# Side-chain substitutions in a minibinder against a Bacillota AAA domain protein

The target is an ATPase dynein-related AAA domain-containing protein from Bacillota, possibly a single domain of it: MIIQRIVETVRDGQKSAERLVLLVGRPGSGKSKMLRELSTIRGWQYVNCRTFLTEELLEMVPKVRAQEASGIINKALEALKAEVIVLDDMQVLFAPVLQVDPLQLLKQLGRKFTIVAAWPGAFDGTNLSMAATGQPEPKVYDAKGLTIIQIE

The starting design is a minibinder of 94 residues: GKEELKKEAKKTKEEAKKKVKEAANEDNPDEKKLKDFALKVFDIMYNIFVLFLGMGSGEPDEEEKDKELLKIFKRKTKKYLNEVLEELKELKAQ

Structure prediction before any mutation:
């Protein structure tokens, strides 16, 4: 039922300029399991951002410091040739070393790709938020205009 | 858990640095420059691994993903080490 709602939301949004669907839920709500289940759909590619970025950044370290993380991510996602990119563990995008705004990056990627991403933080009906390890206060994002599906 | 994986990654990094130090002729400025650069690269790669190792989601499969991170780190470290050793061979043949 929730899986079919996600699939319908993605298909209904295929003509949208920004094709980003955020799944929100409490820790332990089964987001990763759900994302893996979605990834069994033909053309839907599972991407765990922790392992994905480790792979891509470590490949690039010997080459040059001038490449931006957003460009590295864009090129690597394009190479997957997926119809839908299913992102998990995207909390790593908040690492200061990447020098990106994670939500803005996702919105930009959603203009080129079709993305279903598990939001690593909370949603209060108005704002998305993300508690960062080692920071006293969460980052807060206005969720206006975003497509959000609440899992729990 | 994570401390054991971090210790293993550090050992991998230090072994790679040792092999580059042993292979490079310090009297050749080009080999010395390549060695010095490679040692920094291994440290940066390790630091990225440690950072992302600490950024787990808390989901039930985190330990499996942590082990996958280590496998990636080892593979990339070995790949770069081999590239450095090959470049050192080319410099020695000049």
């Amino acid at each position: 039922m929730i899986i079919q709602r996600i699939v319908e939301t993605v298909r209904d949004g295929q003509k949208s300029a920004e094709r980003l669907v955020l799944l929100v839920g409490r820790p332990g709500s089964g987001k990763s399991k759900m994302l893996r289940e979605l990834s069994t759909i033909r053309g839907w590619q599972y991407v765990n951002c922790r392992t994905f970025l480790t792979e891509e950044l470590l490949e690039m370290v010997p080459k040059v410091r001038a490449q931006e993380a957003s460009g590295i991510i864009n090129k690597a996602l394009e190479a997957l040739k997926a119809e839908v990119i299913v992102l998990d563990d995207m909390q790593v995008l908040f690492a200061p070393v990447l020098q990106v705004d994670p939500l803005q990056l996702l919105k930009q990627l959603g203009r080129k790709f079709t993305i279903v991403a598990a939001w690593p933080g909370a949603f209060d009906g108005t704002n998305l938020s993300m508690a960062a390890t080692g920071q006293p206060e969460p980052k807060v994002y206005d969720a206006k205009g975003l497509t959000i599906i609440q899992i729990e | 858990g994570k401390e054991e994986l971090k210790k293993e990654a550090k050992k991998t990094k230090e072994e790679a640095k040792k092999k580059v130090k042993e292979a490079a002729n310090e009297d050749n400025p080009d080999e010395k420059k390549l060695k010095d650069f490679a040692l920094k690269v291994f440290d940066i790669m390790y630091n990225i691994f440690v950072l992302f190792l600490g950024m787990g989601s808390g989901e039930p499969d985190e330990e499996e993903k942590d082990k996958e991170l280590l496998k990636i780190f080892k593979r990339k470290t070995k790949k770069y080490l081999n590239e450095v050793l090959e470049e050192l061979k080319e410099l020695k043949a000049q």

The site centers on a largely helical stretch of the target, from Arg50 to Lys63, and a second target segment from Gln91 to Leu98. The binder faces them with helix 2, helix 3 and the connecting loop. All structures and outcomes here are computed predictions about the interface, not measurements.

Each mutant is built on, and compared with, the best design so far, called the template. Residues belong to the binder unless identified as the target's.

## Helix 3 and the end of helix 2

After Leu69Lys, the binder is predicted to show a large loss in affinity relative to the starting design, which remains the template. Leu69, in helix 3, rests against target Arg50 and Thr51. The mutant cannot be placed reliably on the target, so its contacts are unknown. A charged group is probably costly where leucine supplies a nonpolar surface.

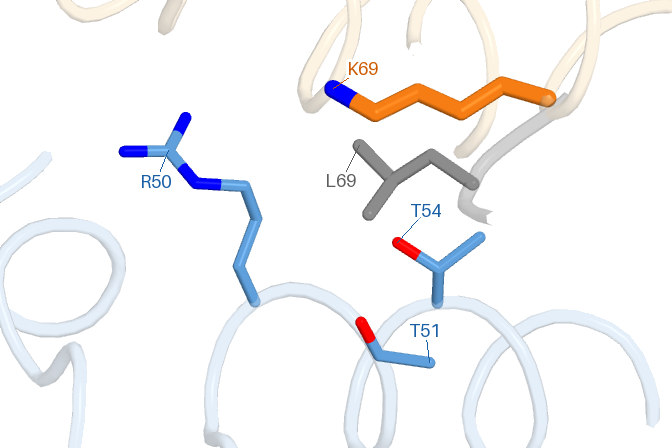
Leu69Lys, with the old side chain in gray, the new one in orange, and target Arg50, Thr51 and Thr54 in blue. These views use one predicted model apiece and draw its polar contacts as dashes; the text goes by what most predictions agree on, which may be fewer bonds.

The Phe52Leu+Glu59Val mutant is dropped, with far weaker predicted binding. Phe52, in helix 2, nestles among target Leu53, Thr54, Leu57 and Val92, while Glu59, in the loop, only grazes target Gly28, Lys31 and Ser32. No dependable binding arrangement emerges for the mutant. Leucine may fill the ring's space poorly, but the two substitutions cannot be judged separately.

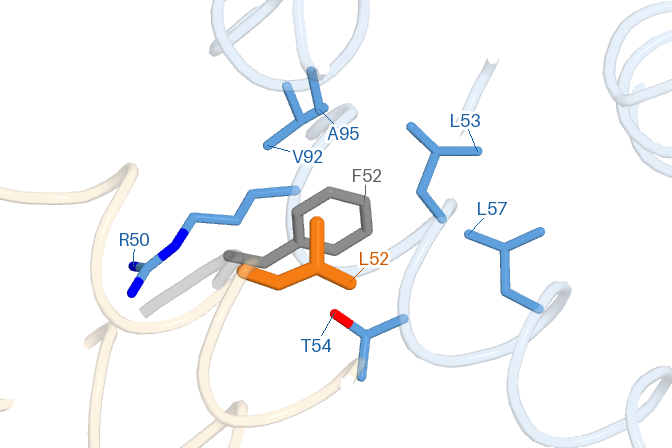
Phe52Leu among target Arg50, Leu53, Thr54, Leu57, Val92 and Ala95.

Met55Gly renders the modelled binder less sticky toward the target and is discarded. Met55, in the loop, lies against target Val92 and Ala95, and its backbone forms a hydrogen bond to target Gln91. The mutant's placement is uncertain. Glycine removes the side chain and frees the backbone, so both lost packing and a floppier loop could contribute.

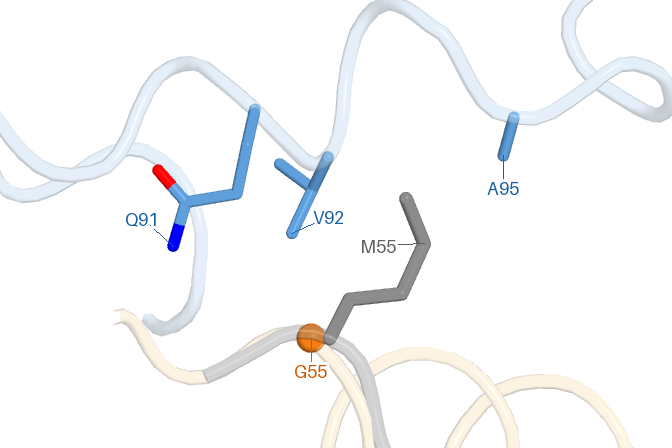
Met55Gly beside target Gln91, Val92 and Ala95.

The predicted grip of the Phe52Met mutant loosens, and the template stays unchanged. Methionine preserves the backbone hydrogen bond to target Arg50 and the contacts with target Leu53 and Val92. It also leans on that arginine, but loses target Thr54 and Leu57. A flexible chain apparently covers this mostly nonpolar patch less well than a broad, rigid ring.

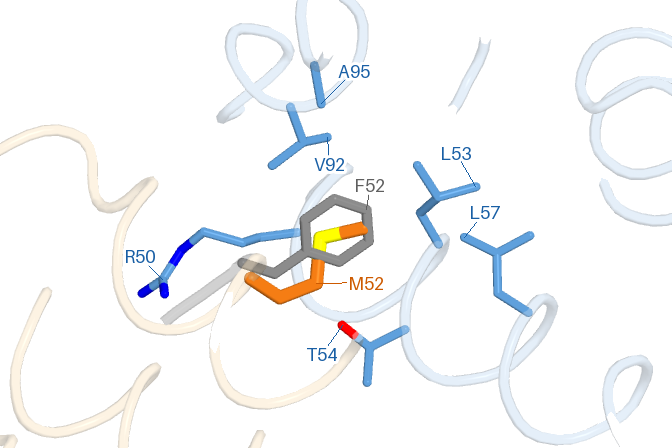
Phe52Met among target Arg50, Leu53, Thr54, Leu57, Val92 and Ala95.

## Along helix 2 and into the loop

Ile44Lys pushes predicted binding upward, and this mutant becomes the template. Both isoleucine and lysine touch target Val61, so the contacts do not explain the gain. In general, lysine can serve at the edge of a nonpolar patch by packing with its hydrocarbon stem while leaving its charge in water.

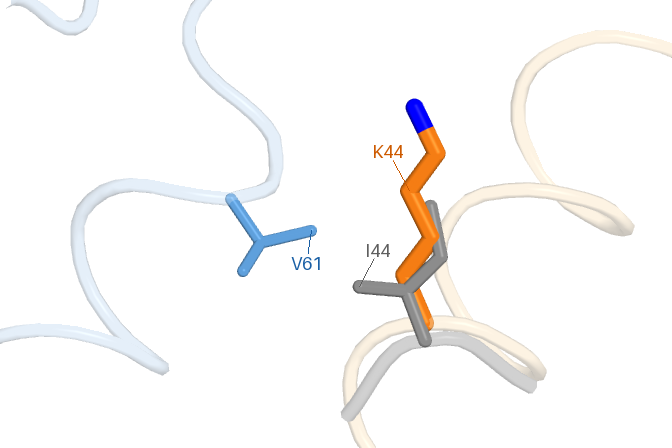
Ile44Lys next to target Val61.

After Asn47Phe+Leu51Thr, the binder is expected to gain affinity over the template, and both substitutions are carried forward. Asn47 has no consistent partner, whereas Phe47 reaches target Val97. Leu51 brushes target Ala95 and Val97, and Thr51 brushes only the alanine. Met45 also picks up target Pro62. Added nonpolar contact is a plausible cause, although neither substitution is tested alone.

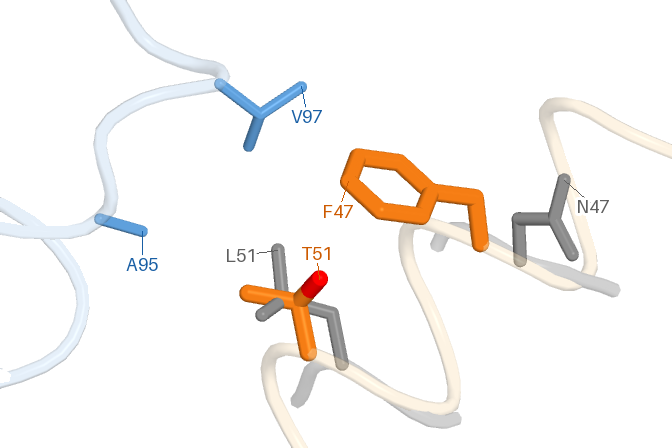
Asn47Phe+Leu51Thr with target Ala95 and Val97.

The Glu59Asp mutant is predicted to bind far worse and is dropped. Glu59 lightly touches target Gly28 and Ser32. Aspartate keeps only the faint contact with the glycine, and the binder sits differently on the target. The charge is the same and the side chain just one methylene shorter, so the local contacts offer little explanation for so large an effect.

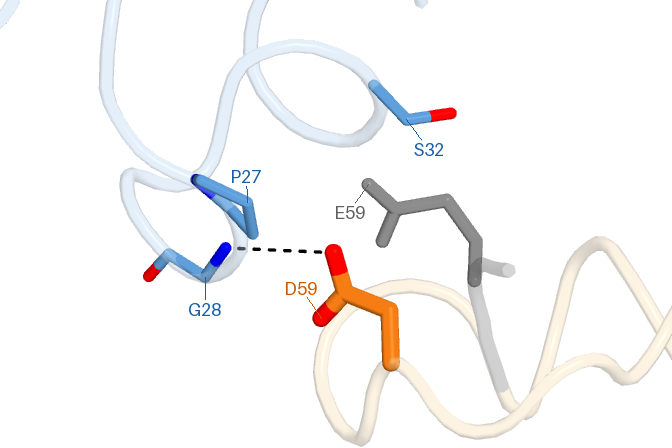
Glu59Asp near target Pro27, Gly28 and Ser32.

## The face of helix 3 and its neighbors

Lys79Trp leaves the modelled binder about as sticky as the template and is not retained. Lys79 forms a salt bridge with target Glu59, whereas tryptophan lies against target Glu59 and Pro62. Elsewhere, Met55 gains target Phe94 and Met45 loses target Pro62. The new packing may roughly repay the lost ion pair.

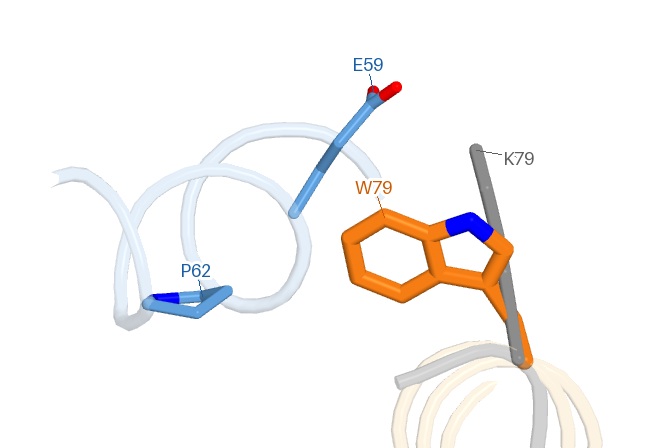
Lys79Trp beside target Glu59 and Pro62.

The computed grip of the Glu62Ala+Glu68Arg mutant loosens, so both glutamates stay. Position 62 still skims target Arg50, and position 68 still meets target Thr51. Lys2 is no longer close to the like charge of target Arg50, but Met55 loses its backbone hydrogen bond to target Gln91. That loss, or a more positive surface near the target arginine, may account for the decline.

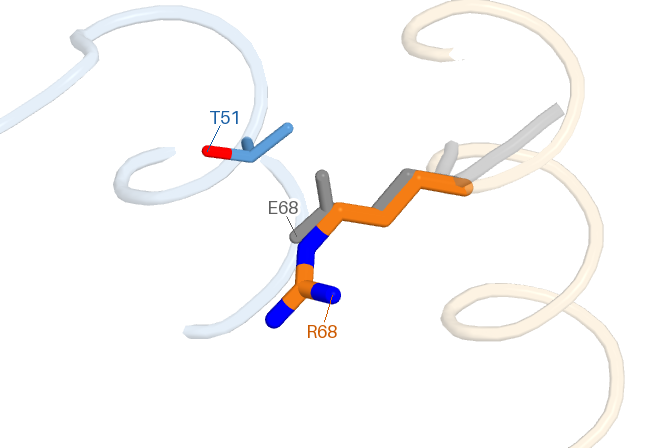
Glu68Arg next to target Thr51.

Phe47Leu+Phe73Glu pushes predicted binding sharply downward and is rejected. Leu47 keeps the contact with target Val97, and Glu73 keeps that with target Leu58. Although Phe52 gains target Leu98, Val41 loses target Val61, Met45 loses target Pro62, and Ile72 loses target Thr51. A carboxylate against leucine is probably a poor replacement for an aromatic ring, but the smaller residue at 47 may share the blame.

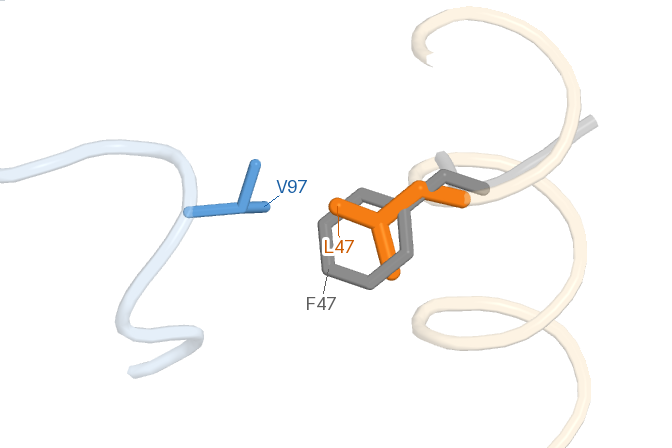
Phe47Leu next to target Val97.

After Gly1Ser+Lys65Thr, predicted affinity is about level with the template, which is kept. Neither residue at position 1 holds a lasting contact with the target. Lys65 sits near the like charge of target Arg36, whereas Thr65 rests on target Arg50. Trading a possible repulsion for a contact looks helpful, yet brings no clear benefit in this pairing.

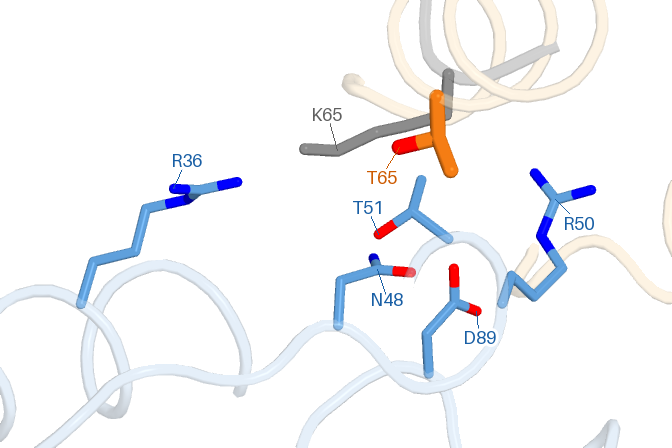
Lys65Thr with target Arg36, Asn48, Arg50, Thr51 and Asp89.

## Around target Arg50 and the binder loop

The Leu69Glu+Lys79Arg mutant is dropped, as it is predicted to bind far worse. In the template, Leu69 covers target Arg50 and Thr51, and Lys79 pairs with target Glu59. The mutant has no trustworthy placement. Arginine conserves the charge at 79, so suspicion falls on Glu69, though it is not isolated. Together with Leu69Lys, this suggests that position 69 tolerates neither sign of charge.

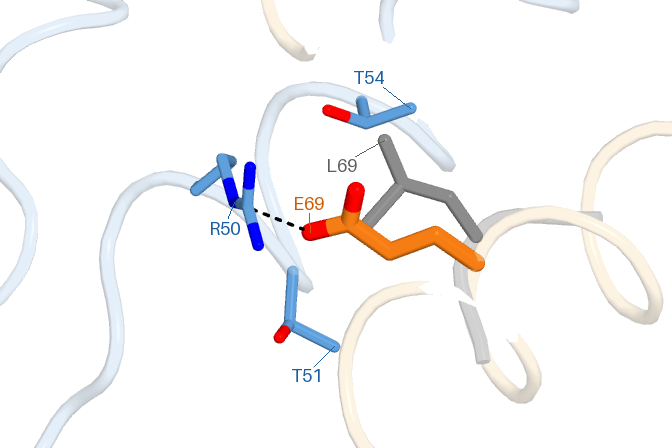
Leu69Glu with target Arg50, Thr51 and Thr54.

Leu53Ser makes the binder less sticky in the prediction, and leucine is retained. With either residue, this helix 2 position forms a backbone hydrogen bond to target Arg50, so the contacts leave the loss unexplained. Leucine favors a helix more than serine does and may help support the binder's own fold.

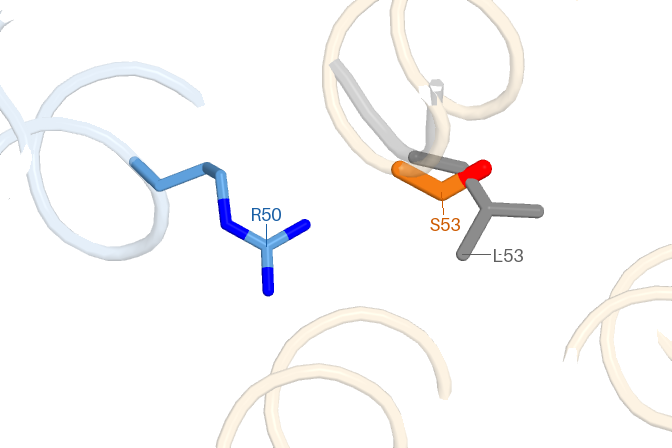
Leu53Ser beside target Arg50.

The modelled grip of the Glu59Leu mutant neither tightens nor loosens appreciably, and the template stands. Of the glutamate's glancing contacts with target Gly28 and Ser32, leucine keeps only the latter, while Lys65 gains target Asn48. A negative charge at binder position 59 therefore seems dispensable. Aspartate, the more conservative replacement, fares much worse, so chemical similarity is an unreliable guide here.

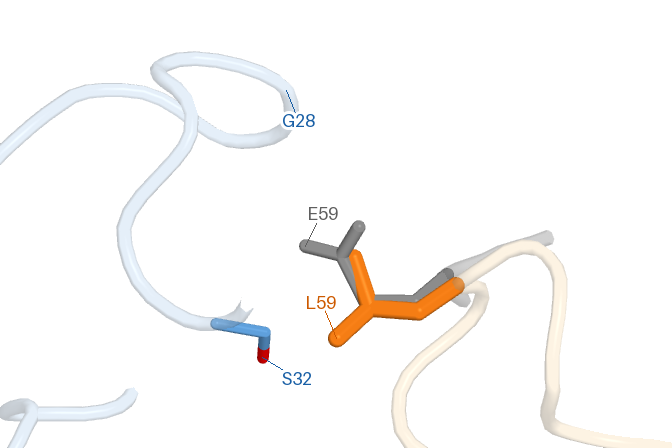
Glu59Leu near target Gly28 and Ser32.

Lys65Thr+Leu69Val pushes predicted binding upward, making this mutant the template. Thr65 again exchanges proximity to target Arg36 for contact with target Arg50, and Val69 meets target Arg50 and Thr51 as leucine does. Met55 gains target Phe94, the Gly56 backbone hydrogen-bonds to target Gln91, and Lys76 hydrogen-bonds to the backbone of target Glu55. In return, Met45 loses target Pro62, Phe52 loses target Leu57, and Leu53 loses its hydrogen bond to target Arg50.

Because Lys65Thr makes little difference alongside Gly1Ser, the gain may come from valine or from the combination. A smaller side chain that is still nonpolar could let the interface settle slightly differently.

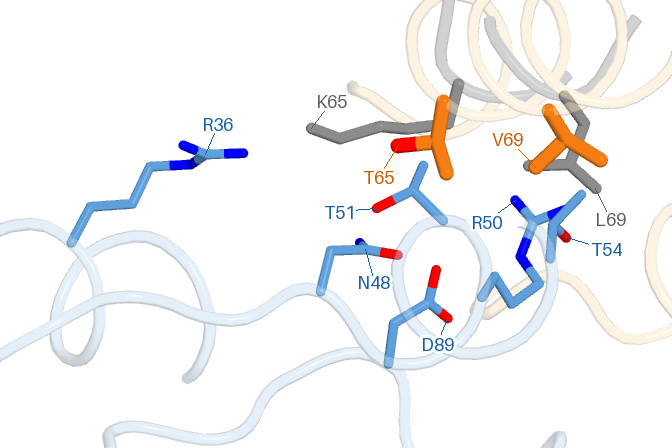
Lys65Thr+Leu69Val with target Arg36, Asn48, Arg50, Thr51, Thr54 and Asp89.

## The interface as a whole

The best design overall carries Ile44Lys+Asn47Phe+Leu51Thr+Lys65Thr+Leu69Val. Its interface is modelled with confidence, and its predicted binding is far better than that of the starting design.

Its sequence is: GKEELKKEAKKTKEEAKKKVKEAANEDNPDEKKLKDFALKVFDKMYFIFVTFLGMGSGEPDEEETDKEVLKIFKRKTKKYLNEVLEELKELKAQ

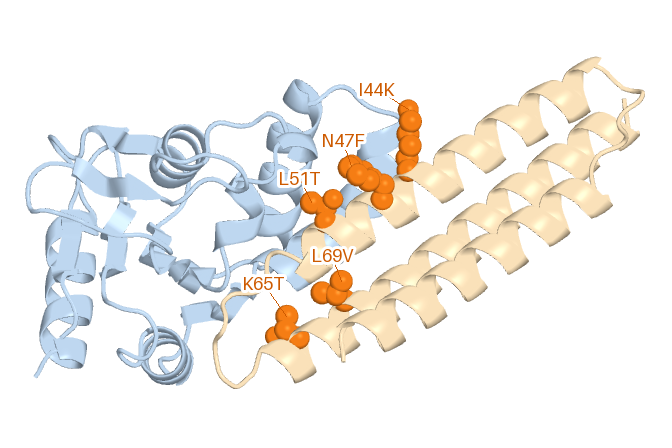
The whole final complex, with the target in pale blue, the binder in pale orange, and side chains that differ from the start as orange spheres.

The predictions favor a nonpolar center bordered by polar contacts. Position 52 does best with phenylalanine, which in the final design lies against target Leu53, Thr54, Val92 and Leu98. Met55 extends this surface over target Val92, Phe94 and Ala95, and the loop backbone bonds to target Gln91. Position 69 favors an aliphatic side chain against target Arg50 and Thr51, with valine preferred when paired with Thr65. Lysine is favored at 44, leucine at 53, and Phe47 together with Thr51.

Met45, Ile48 and Phe73 gather around target Leu58. Salt bridges join Asp61 to target Arg36, Asp66 to target Arg50, Arg75 and Lys76 to target Glu55, and Lys79 to target Glu59. Among these bridging residues only Lys79 is varied, and tryptophan serves about equally well there.

The predictions argue against charge at 69, replacing the ring at 52, glycine at 55, serine at 53 and aspartate at 59. On the less direct evidence of paired substitutions, they also favor keeping the aromatic rings at 47 and 73 and the glutamates at 62 and 68.